Target, an NTR domain-containing protein: MFPSPVLAGTVITTVTRGGSLHATVSIINIYKEGNLAIQQAGKNMSAKVIVVCKQCPLLRRGLNYIIMGQVGEDGRGKIMPNSFIMMFKTKNQKLLNVLKNKQC

Starting antibody Fv: VH: QVQLVQSGAEVKKPGASVKVSCKGSGYNFALYLIHWVRQAPGQRLEWIGEILPGISLKKYNQKFKGRVTLTVDISASTAYMELSSLRSEDTAVYYCARTPKGSLGGALDIWGQGTLVTVSS VL: DVVMTQSPLSLPVTPGEPASISCRSSQSLVNRYGIIRLNWYLQKPGQSPQLLIYGASNRASGVPDRFSGSGSGTDFTLKISRVEAEDVGVYYCMQTLHEPHTFGQGTKVEIK

Predicted starting complex, target first:
Amino acid sequence: MFPSPVLAGTVITTVTRGGSLHATVSIINIYKEGNLAIQQAGKNMSAKVIVVCKQCPLLRRGLNYIIMGQVGEDGRGKIMPNSFIMMFKTKNQKLLNVLKNKQC
Amino acid sequence: QVQLVQSGAEVKKPGASVKVSCKGSGYNFALYLIHWVRQAPGQRLEWIGEILPGISLKKYNQKFKGRVTLTVDISASTAYMELSSLRSEDTAVYYCARTPKGSLGGALDIWGQGTLVTVSS
Amino acid sequence: DVVMTQSPLSLPVTPGEPASISCRSSQSLVNRYGIIRLNWYLQKPGQSPQLLIYGASNRASGVPDRFSGSGSGTDFTLKISRVEAEDVGVYYCMQTLHEPHTFGQGTKVEIK
Repeated sequence: MFPSPVLAGTVITTVTRGGSLHATVSIINIYKEGNLAIQQAGKNMSAKVIVVCKQCPLLRRGLNYIIMGQVGEDGRGKIMPNSFIMMFKTKNQKLLNVLKNKQC
Repeated sequence: QVQLVQSGAEVKKPGASVKVSCKGSGYNFALYLIHWVRQAPGQRLEWIGEILPGISLKKYNQKFKGRVTLTVDISASTAYMELSSLRSEDTAVYYCARTPKGSLGGALDIWGQGTLVTVSS
Repeated sequence: DVVMTQSPLSLPVTPGEPASISCRSSQSLVNRYGIIRLNWYLQKPGQSPQLLIYGASNRASGVPDRFSGSGSGTDFTLKISRVEAEDVGVYYCMQTLHEPHTFGQGTKVEIK
């Protein structure tokens, strides 16, 4: 099992493929990189994240999250049933919502 | 406009504690790292620690661990640094600063105005 | 702690002339992604530090083209192609790859 990354980011795209949600996350900040693969385009940084089961926390396009997940052997972030995800609304954070997953 | 505004100057006696506030505005406060840095008179800048406000995740310069506490009040968009057991060598200007979006380099793009803490008997 | 060494510590300049500041680290500042964790700040008299360069060579928003950064590994340079009066102050390099994050001693640039 690879070290858990801790990052803050915005979900830019999502695609459902083979029962899994594949997301591209634009990085705001990273606390722990682990073995997370990061794509760089100029000043912008992004990472690929896969949500590996339907009972796992969902990532919605356009929303901000703090994610504490796992890293697969291919460098993608992995969201598991026990992963921590906190959702943050609005650009000025007047309303804070916490989305905590339930165990599978 | 993105800005960080700090509390005013303080004068303390050795052995006391000080708590400096840093209010962020103009951006999503919970999602950007806040760092604390100090500068003693005539000396280089010194990193104290950092906090990710949304989950209160902290890192400290080990030099200050045990004496420094970083906290946040998300609803007030305010970060706090408390330094205890003050000594004369803790006399410095204390800054808060923010990491910009997408920075893996740990850059500090927005700085507070600084808070002078004077420790004298 | 990673030691950051700046040279020179004092740099008197005439307006319009170039200036160059060196920063050397005791350890490599390149992370596993190839990102250089070296930043430059200017602290003008009586002000908070302001970011000039991040990732060794990228200008921060609003920073004039006369500022440029270069280097990799352990040796880094900040250049000012034509110094202006508003450029006076103390310049610091900062590394953020190794904990604790550390700053250089500062280079005081002043008009002579």

The site lay mostly on the target's strands. The heavy chain (HC) hydrogen-bonded along target Ile27 to Tyr31 and covered a hydrophobic patch including Ala8, Ile66 and Phe88, while the light chain (LC) met the target loop from Glu33 to Ile38. Antibody residues carry HC or LC and are numbered sequentially along each chain. All structures and outcomes were computed, not measured.

## Mutant 1: HC G105L

HC Gly105, in CDR-H3, had no stable target contact. The G105L mutant was predicted to bind less tightly than the running best, then the starting design. The leucine only grazed target Met45. Its neighbours gained contacts while LC Tyr33 lost target Ala37, which left the decline without a clear explanation.

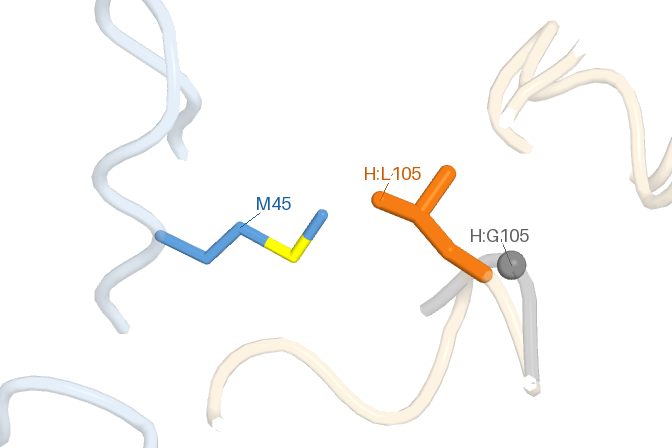
HC G105L beside target Met45, with the old side chain gray, the new one orange and target residues blue. Here and below, any dashes link polar atoms that lie close in one sampled model; some don't hold up in repeat predictions, and the text doesn't count them.

## Mutant 2: HC Y27E

HC Tyr27, in CDR-H1, made no lasting target contact. The predicted effect of Y27E was a decrease in binding. The glutamate brushed target Thr90, Lys91 and Gln93, and its neighbours gained hydrogen bonds, but HC Leu33 lost its backbone bond to target Asn29. The aromatic ring may have supported the loop's shape.

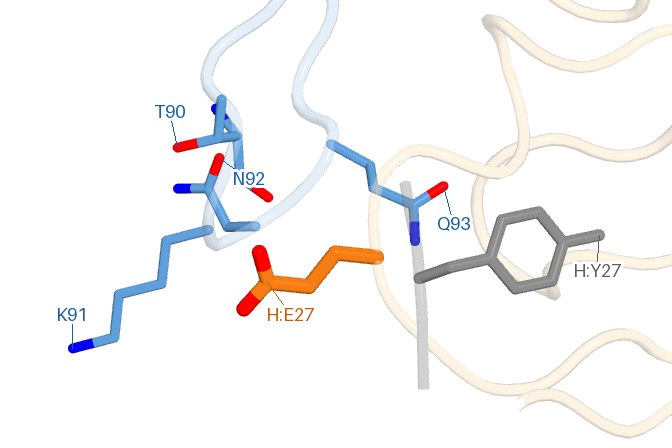
HC Y27E with target Thr90, Lys91, Asn92 and Gln93.

## Mutant 3: HC Y32K+L33N

HC Tyr32 rested on target Ile28, while HC Leu33 touched target Asn29 and Tyr31 and bonded to Asn29 through its backbone. When Y32K+L33N was introduced, predicted binding was greatly weakened. No reliable pose emerged. Polar side chains probably suited this close packing poorly, though neither change was isolated.

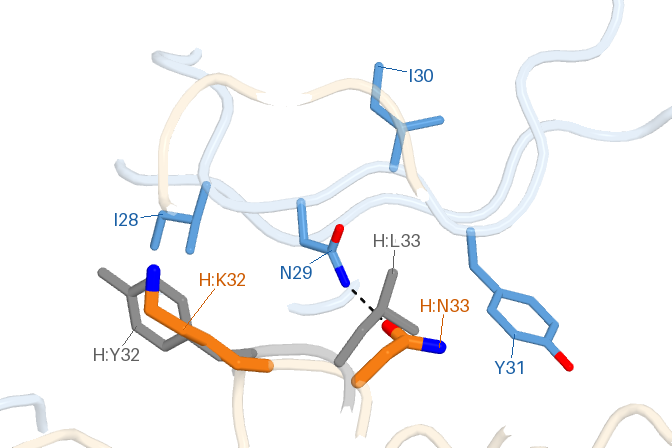
HC Y32K+L33N with target Ile28, Asn29, Ile30 and Tyr31.

## Mutant 4: HC L52F

HC Leu52, in CDR-H2, lay against target Tyr31 and Ile66. With L52F, predicted binding improved, and the change was carried forward. Phenylalanine kept both contacts and added target Val6, Leu7, Ala8 and Asn29, so the larger ring probably filled the hydrophobic patch more completely. Target Asn29 also gained a backbone partner in HC Leu31 while losing its bonds to HC Leu33 and Pro100.

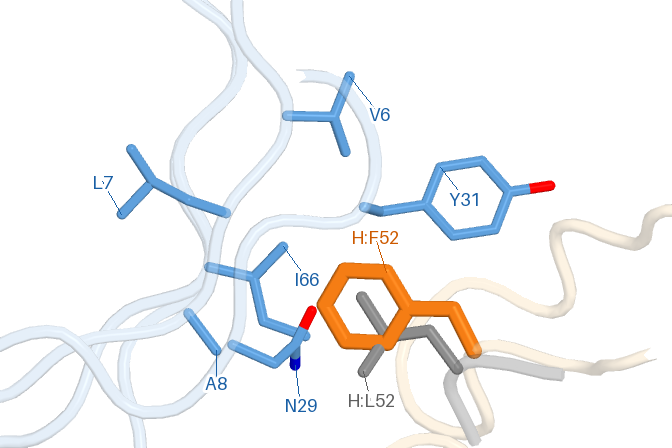
HC L52F with target Val6, Leu7, Ala8, Asn29, Tyr31 and Ile66.

## Mutant 5: HC Y32F+F52L

HC Tyr32 touched target Ile28, and HC Phe52 spanned the hydrophobic patch. The Y32F+F52L complex was predicted to be less tight than that of the running best. HC Phe32 retained target Ile28, whereas the restored leucine reached only target Tyr31 and Ile66. This pointed to the reversion, although a cost from losing the tyrosine hydroxyl was not excluded.

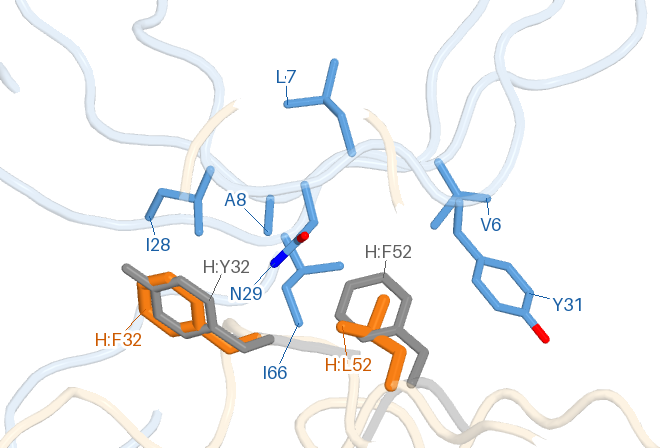
HC Y32F+F52L with target Val6 to Ala8, Ile28, Asn29, Tyr31 and Ile66.

## Mutant 6: HC Y27G+L33Y

In the running best, the HC Tyr27 backbone bonded to target Gln93, and HC Leu33 met target Asn29 and Tyr31. The computed result for Y27G+L33Y was a large drop in binding. The complex could not be modelled confidently. Tyrosine may have crowded the strand, or glycine loosened CDR-H1.

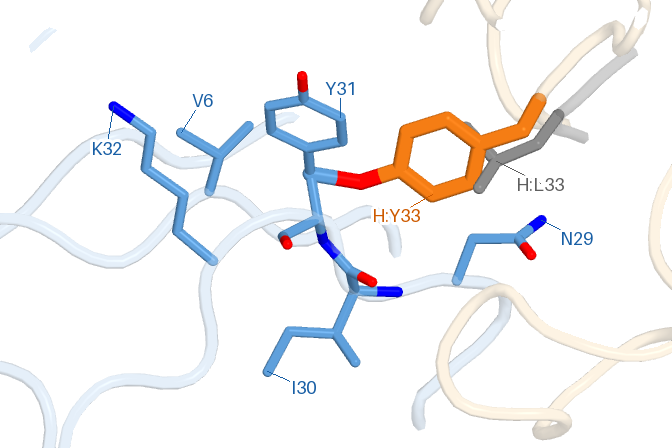
HC L33Y with target Val6 and Asn29 to Lys32.

## Mutant 7: HC L31E+I55M

HC Leu31 nestled among target Ala8, Ile28, Asn64, Ile66 and Phe88, and HC Ile55 touched target Ile66 and Phe84. Introducing L31E+I55M sharply weakened predicted binding. The pose was uncertain. Burying a charge in largely nonpolar surroundings was a plausible cause, but the methionine could have contributed.

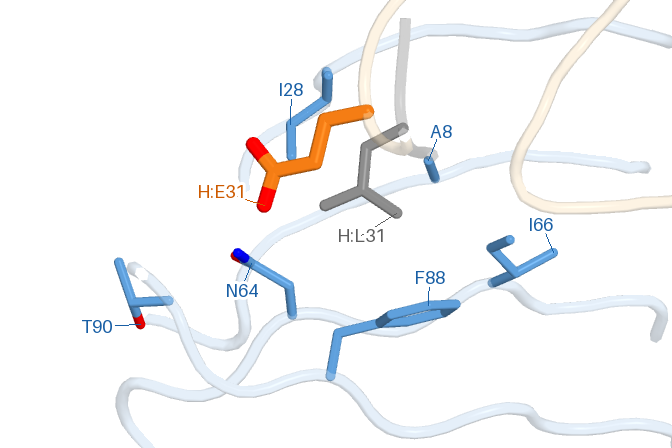
HC L31E, laid onto the earlier design's pose, with target Ala8, Ile28, Asn64, Ile66, Phe88 and Thr90.

## Mutant 8: HC G105L

HC Gly105 still lacked a stable target contact in the design carrying HC Phe52. With G105L, modelled binding weakened. The leucine found no steady partner, HC Leu104 gained target Ile38, and LC Ile35 lost target Met45. A decline in both backgrounds suggested that CDR-H3 benefited from glycine's flexibility or small size here.

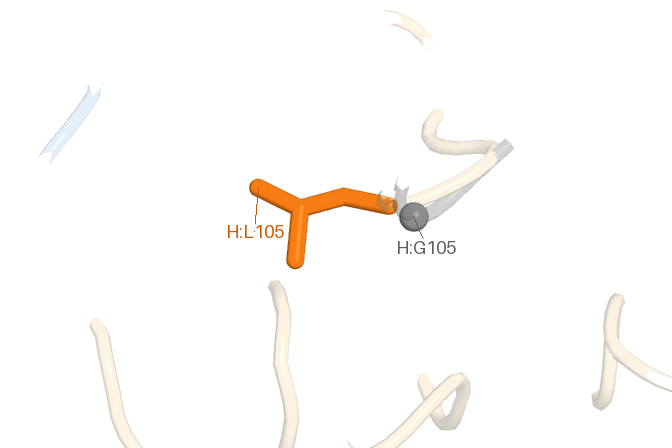
HC G105L, with no target residue close enough to draw.

## Mutant 9: HC L33A

HC Leu33 sat against target Asn29 and Tyr31. The L33A mutant was expected to bind less tightly than the running best. Alanine lost that packing and replaced HC Leu31 as a backbone partner of target Asn29, while HC Phe52 lost target Leu7. A methyl group was probably too small for the space.

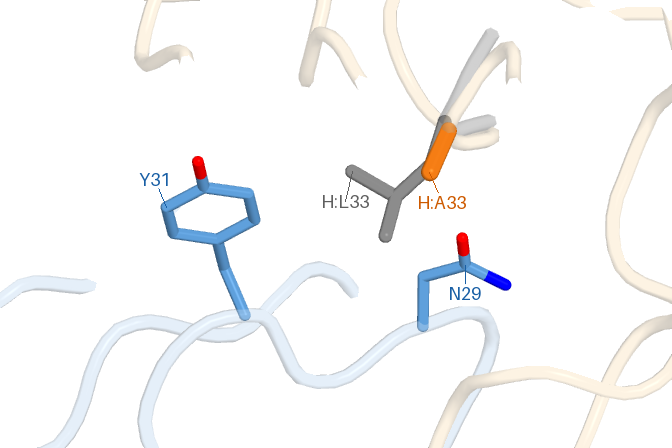
HC L33A with target Asn29 and Tyr31.

## Mutant 10: HC F52W+I55W

HC Phe52 and Ile55 shared target Ile66 and covered adjoining parts of the hydrophobic patch. The predicted effect of F52W+I55W was a steep decrease in binding. No dependable pose was found. Two tryptophans may have overfilled the patch, but neither was tested alone.

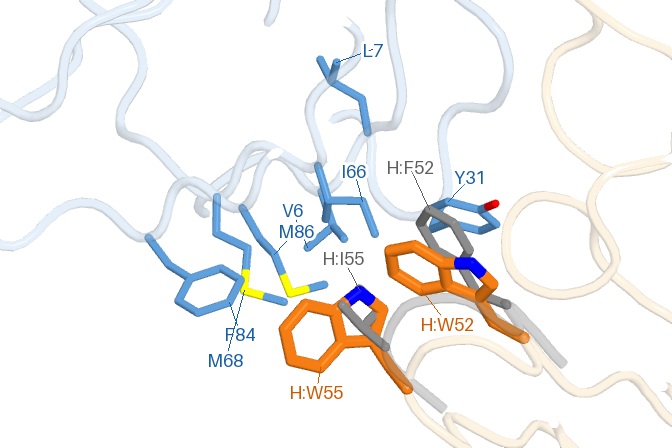
HC F52W+I55W with target Val6, Leu7, Tyr31, Ile66, Met68, Phe84 and Met86.

## Mutant 11: HC Y32L+G102L

HC Tyr32 leaned on target Ile28, and HC Gly102 formed backbone-to-backbone hydrogen bonds with target Ile27 and Ile28. When Y32L+G102L entered the running best, computed binding was much weaker. Contacts could not be assigned reliably. A side chain at HC position 102 may have obstructed the backbone pairing, though losing the aromatic ring could also have mattered.

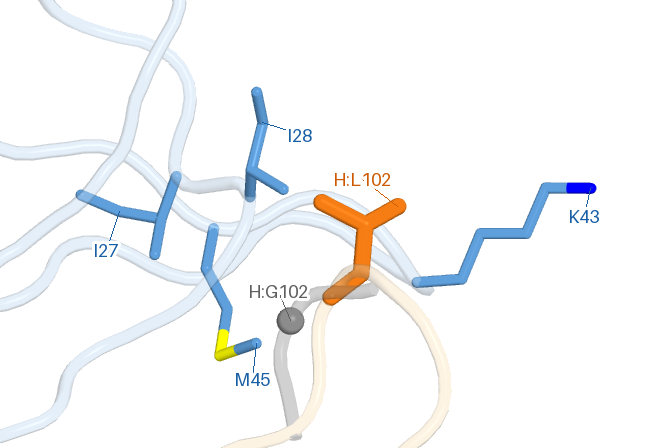
HC G102L with target Ile27, Ile28, Lys43 and Met45.

## Mutant 12: HC L57Y+G102A

HC Leu57 touched target Tyr31, while HC Gly102 paired with the target backbone. With L57Y+G102A, predicted binding weakened severely. Again the pose was unresolved. Even a methyl group might have hindered the pairing, although the tyrosine's share was unknown.

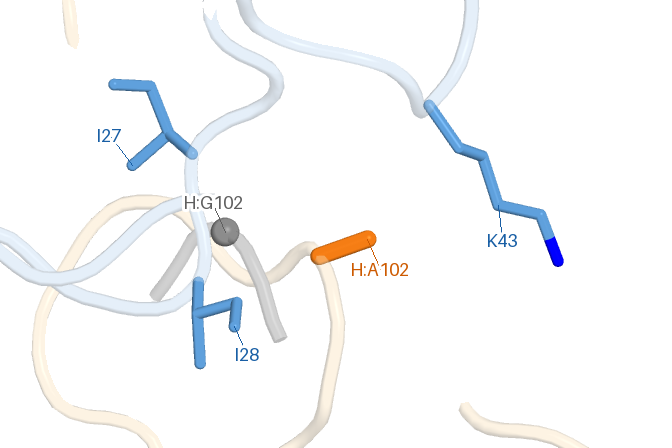
HC G102A, laid onto the earlier design's pose, with target Ile27, Ile28 and Lys43.

## Mutant 13: HC A107Q

HC Ala107, in CDR-H3, had no persistent target contact. The A107Q mutant was predicted to bind about as tightly as the running best, which was retained. Glutamine likewise did not engage the target, which probably explained the tolerance, although LC Ile35 lost its packing against target Met45.

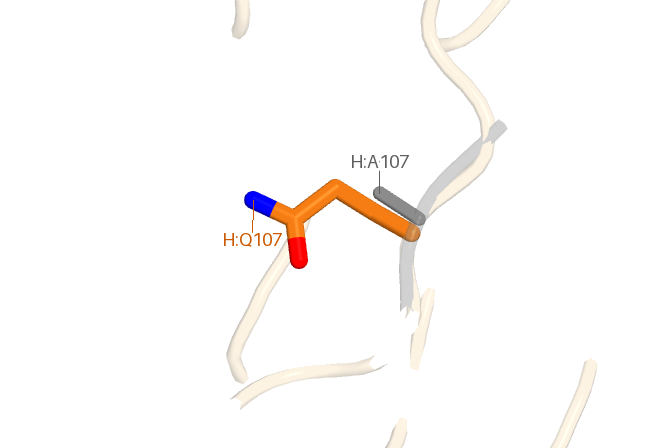
HC A107Q, with no target residue near enough to show.

## Mutant 14: HC K101R+A107Q

HC Lys101 lay on target Ile28, while HC Ala107 had no steady target partner. The computed result for K101R+A107Q was an increase in binding, and both changes were carried forward. Arginine kept the Ile28 contact and added hydrogen bonds to target Thr10 and Ser26. Since A107Q alone had made little difference, the gain probably came from the guanidinium group reaching these hydroxyl-bearing residues.

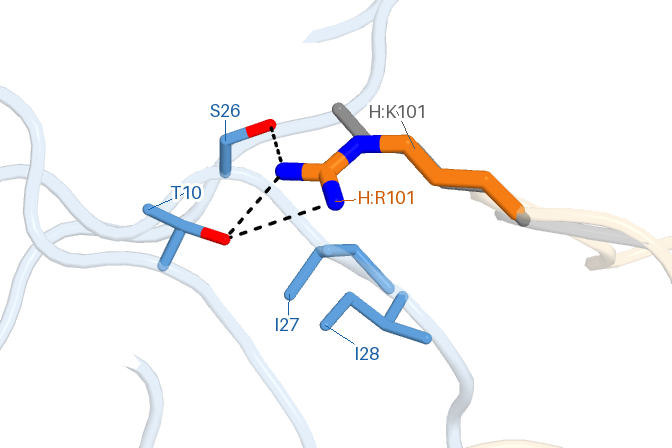
HC K101R with target Thr10, Ser26, Ile27 and Ile28.

## Mutant 15: HC L33P+K58T

HC Leu33 contacted target Asn29 and Tyr31, and the HC Lys58 backbone bonded to that same tyrosine. Adding L33P+K58T to the running best greatly weakened predicted binding. No trustworthy pose resulted. Proline, which restricts the backbone and lacks an amide hydrogen, may have distorted CDR-H1, but its effect was not separated from the threonine's.

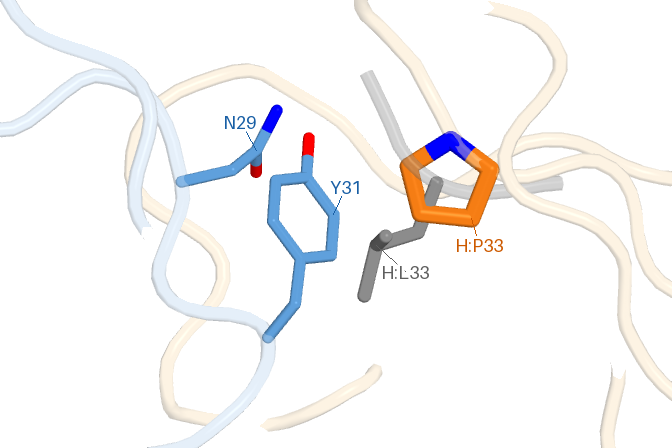
HC L33P with target Asn29 and Tyr31.

## Mutant 16: HC L33A + LC I35F

HC Leu33 packed against target Asn29 and Tyr31, whereas LC Ile35, in CDR-L1, only skimmed target Gln40 and Met45. With HC L33A + LC I35F, modelled binding fell steeply. The antibody could not be placed confidently. L33A alone had cost less in an earlier background, hinting that the bulkier LC residue added to the loss.

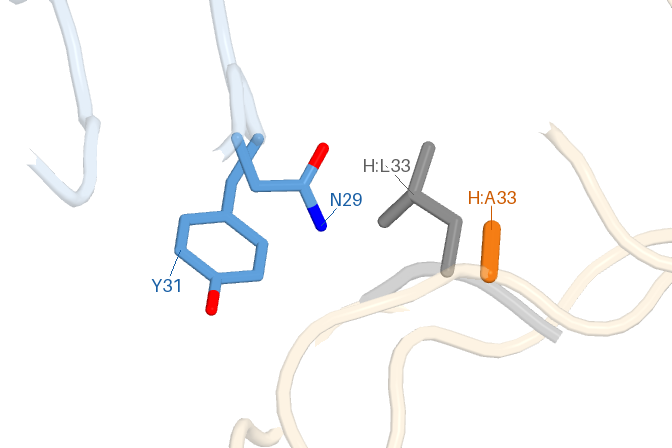
HC L33A beside target Asn29 and Tyr31.

## The final design

The best design carried HC L52F+K101R+A107Q and was predicted to bind far better than the start, with a confidently modelled interface.

Final sequence: VH: QVQLVQSGAEVKKPGASVKVSCKGSGYNFALYLIHWVRQAPGQRLEWIGEIFPGISLKKYNQKFKGRVTLTVDISASTAYMELSSLRSEDTAVYYCARTPRGSLGGQLDIWGQGTLVTVSS VL: DVVMTQSPLSLPVTPGEPASISCRSSQSLVNRYGIIRLNWYLQKPGQSPQLLIYGASNRASGVPDRFSGSGSGTDFTLKISRVEAEDVGVYYCMQTLHEPHTFGQGTKVEIK

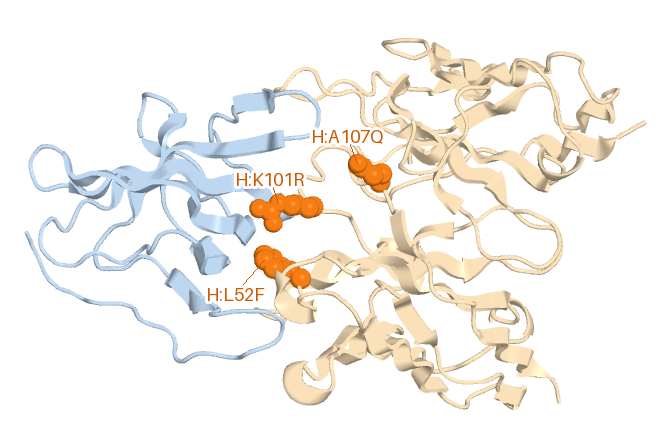
The whole final complex, with the target pale blue, the antibody pale orange and side chains that differ from the start as orange spheres.

## What the predictions favored

The predictions favored hydrophobic side chains fitted to the patch around target Ala8 and Ile66, with phenylalanine at HC 52 alongside the retained HC Leu31 and Ile55. Leucine at HC 33, against target Asn29 and Tyr31, outperformed every mutant that replaced it. In CDR-H3 they favored arginine at HC 101, reaching target Thr10 and Ser26, and glycine at HC 102 for backbone pairing, while HC 107 accepted alanine or glutamine. HC Tyr32 covered target Ile28. LC Arg32, Tyr33 and Arg37 held the target loop, the last through a salt bridge to target Glu33, but were never varied.

The predictions argued against HC Y27E, L33A and G105L, each tested alone. On the less certain evidence of paired changes, they also disfavored a negative charge at HC 31, asparagine, tyrosine or proline at HC 33, tryptophans at both HC 52 and 55, and a side chain at HC 102.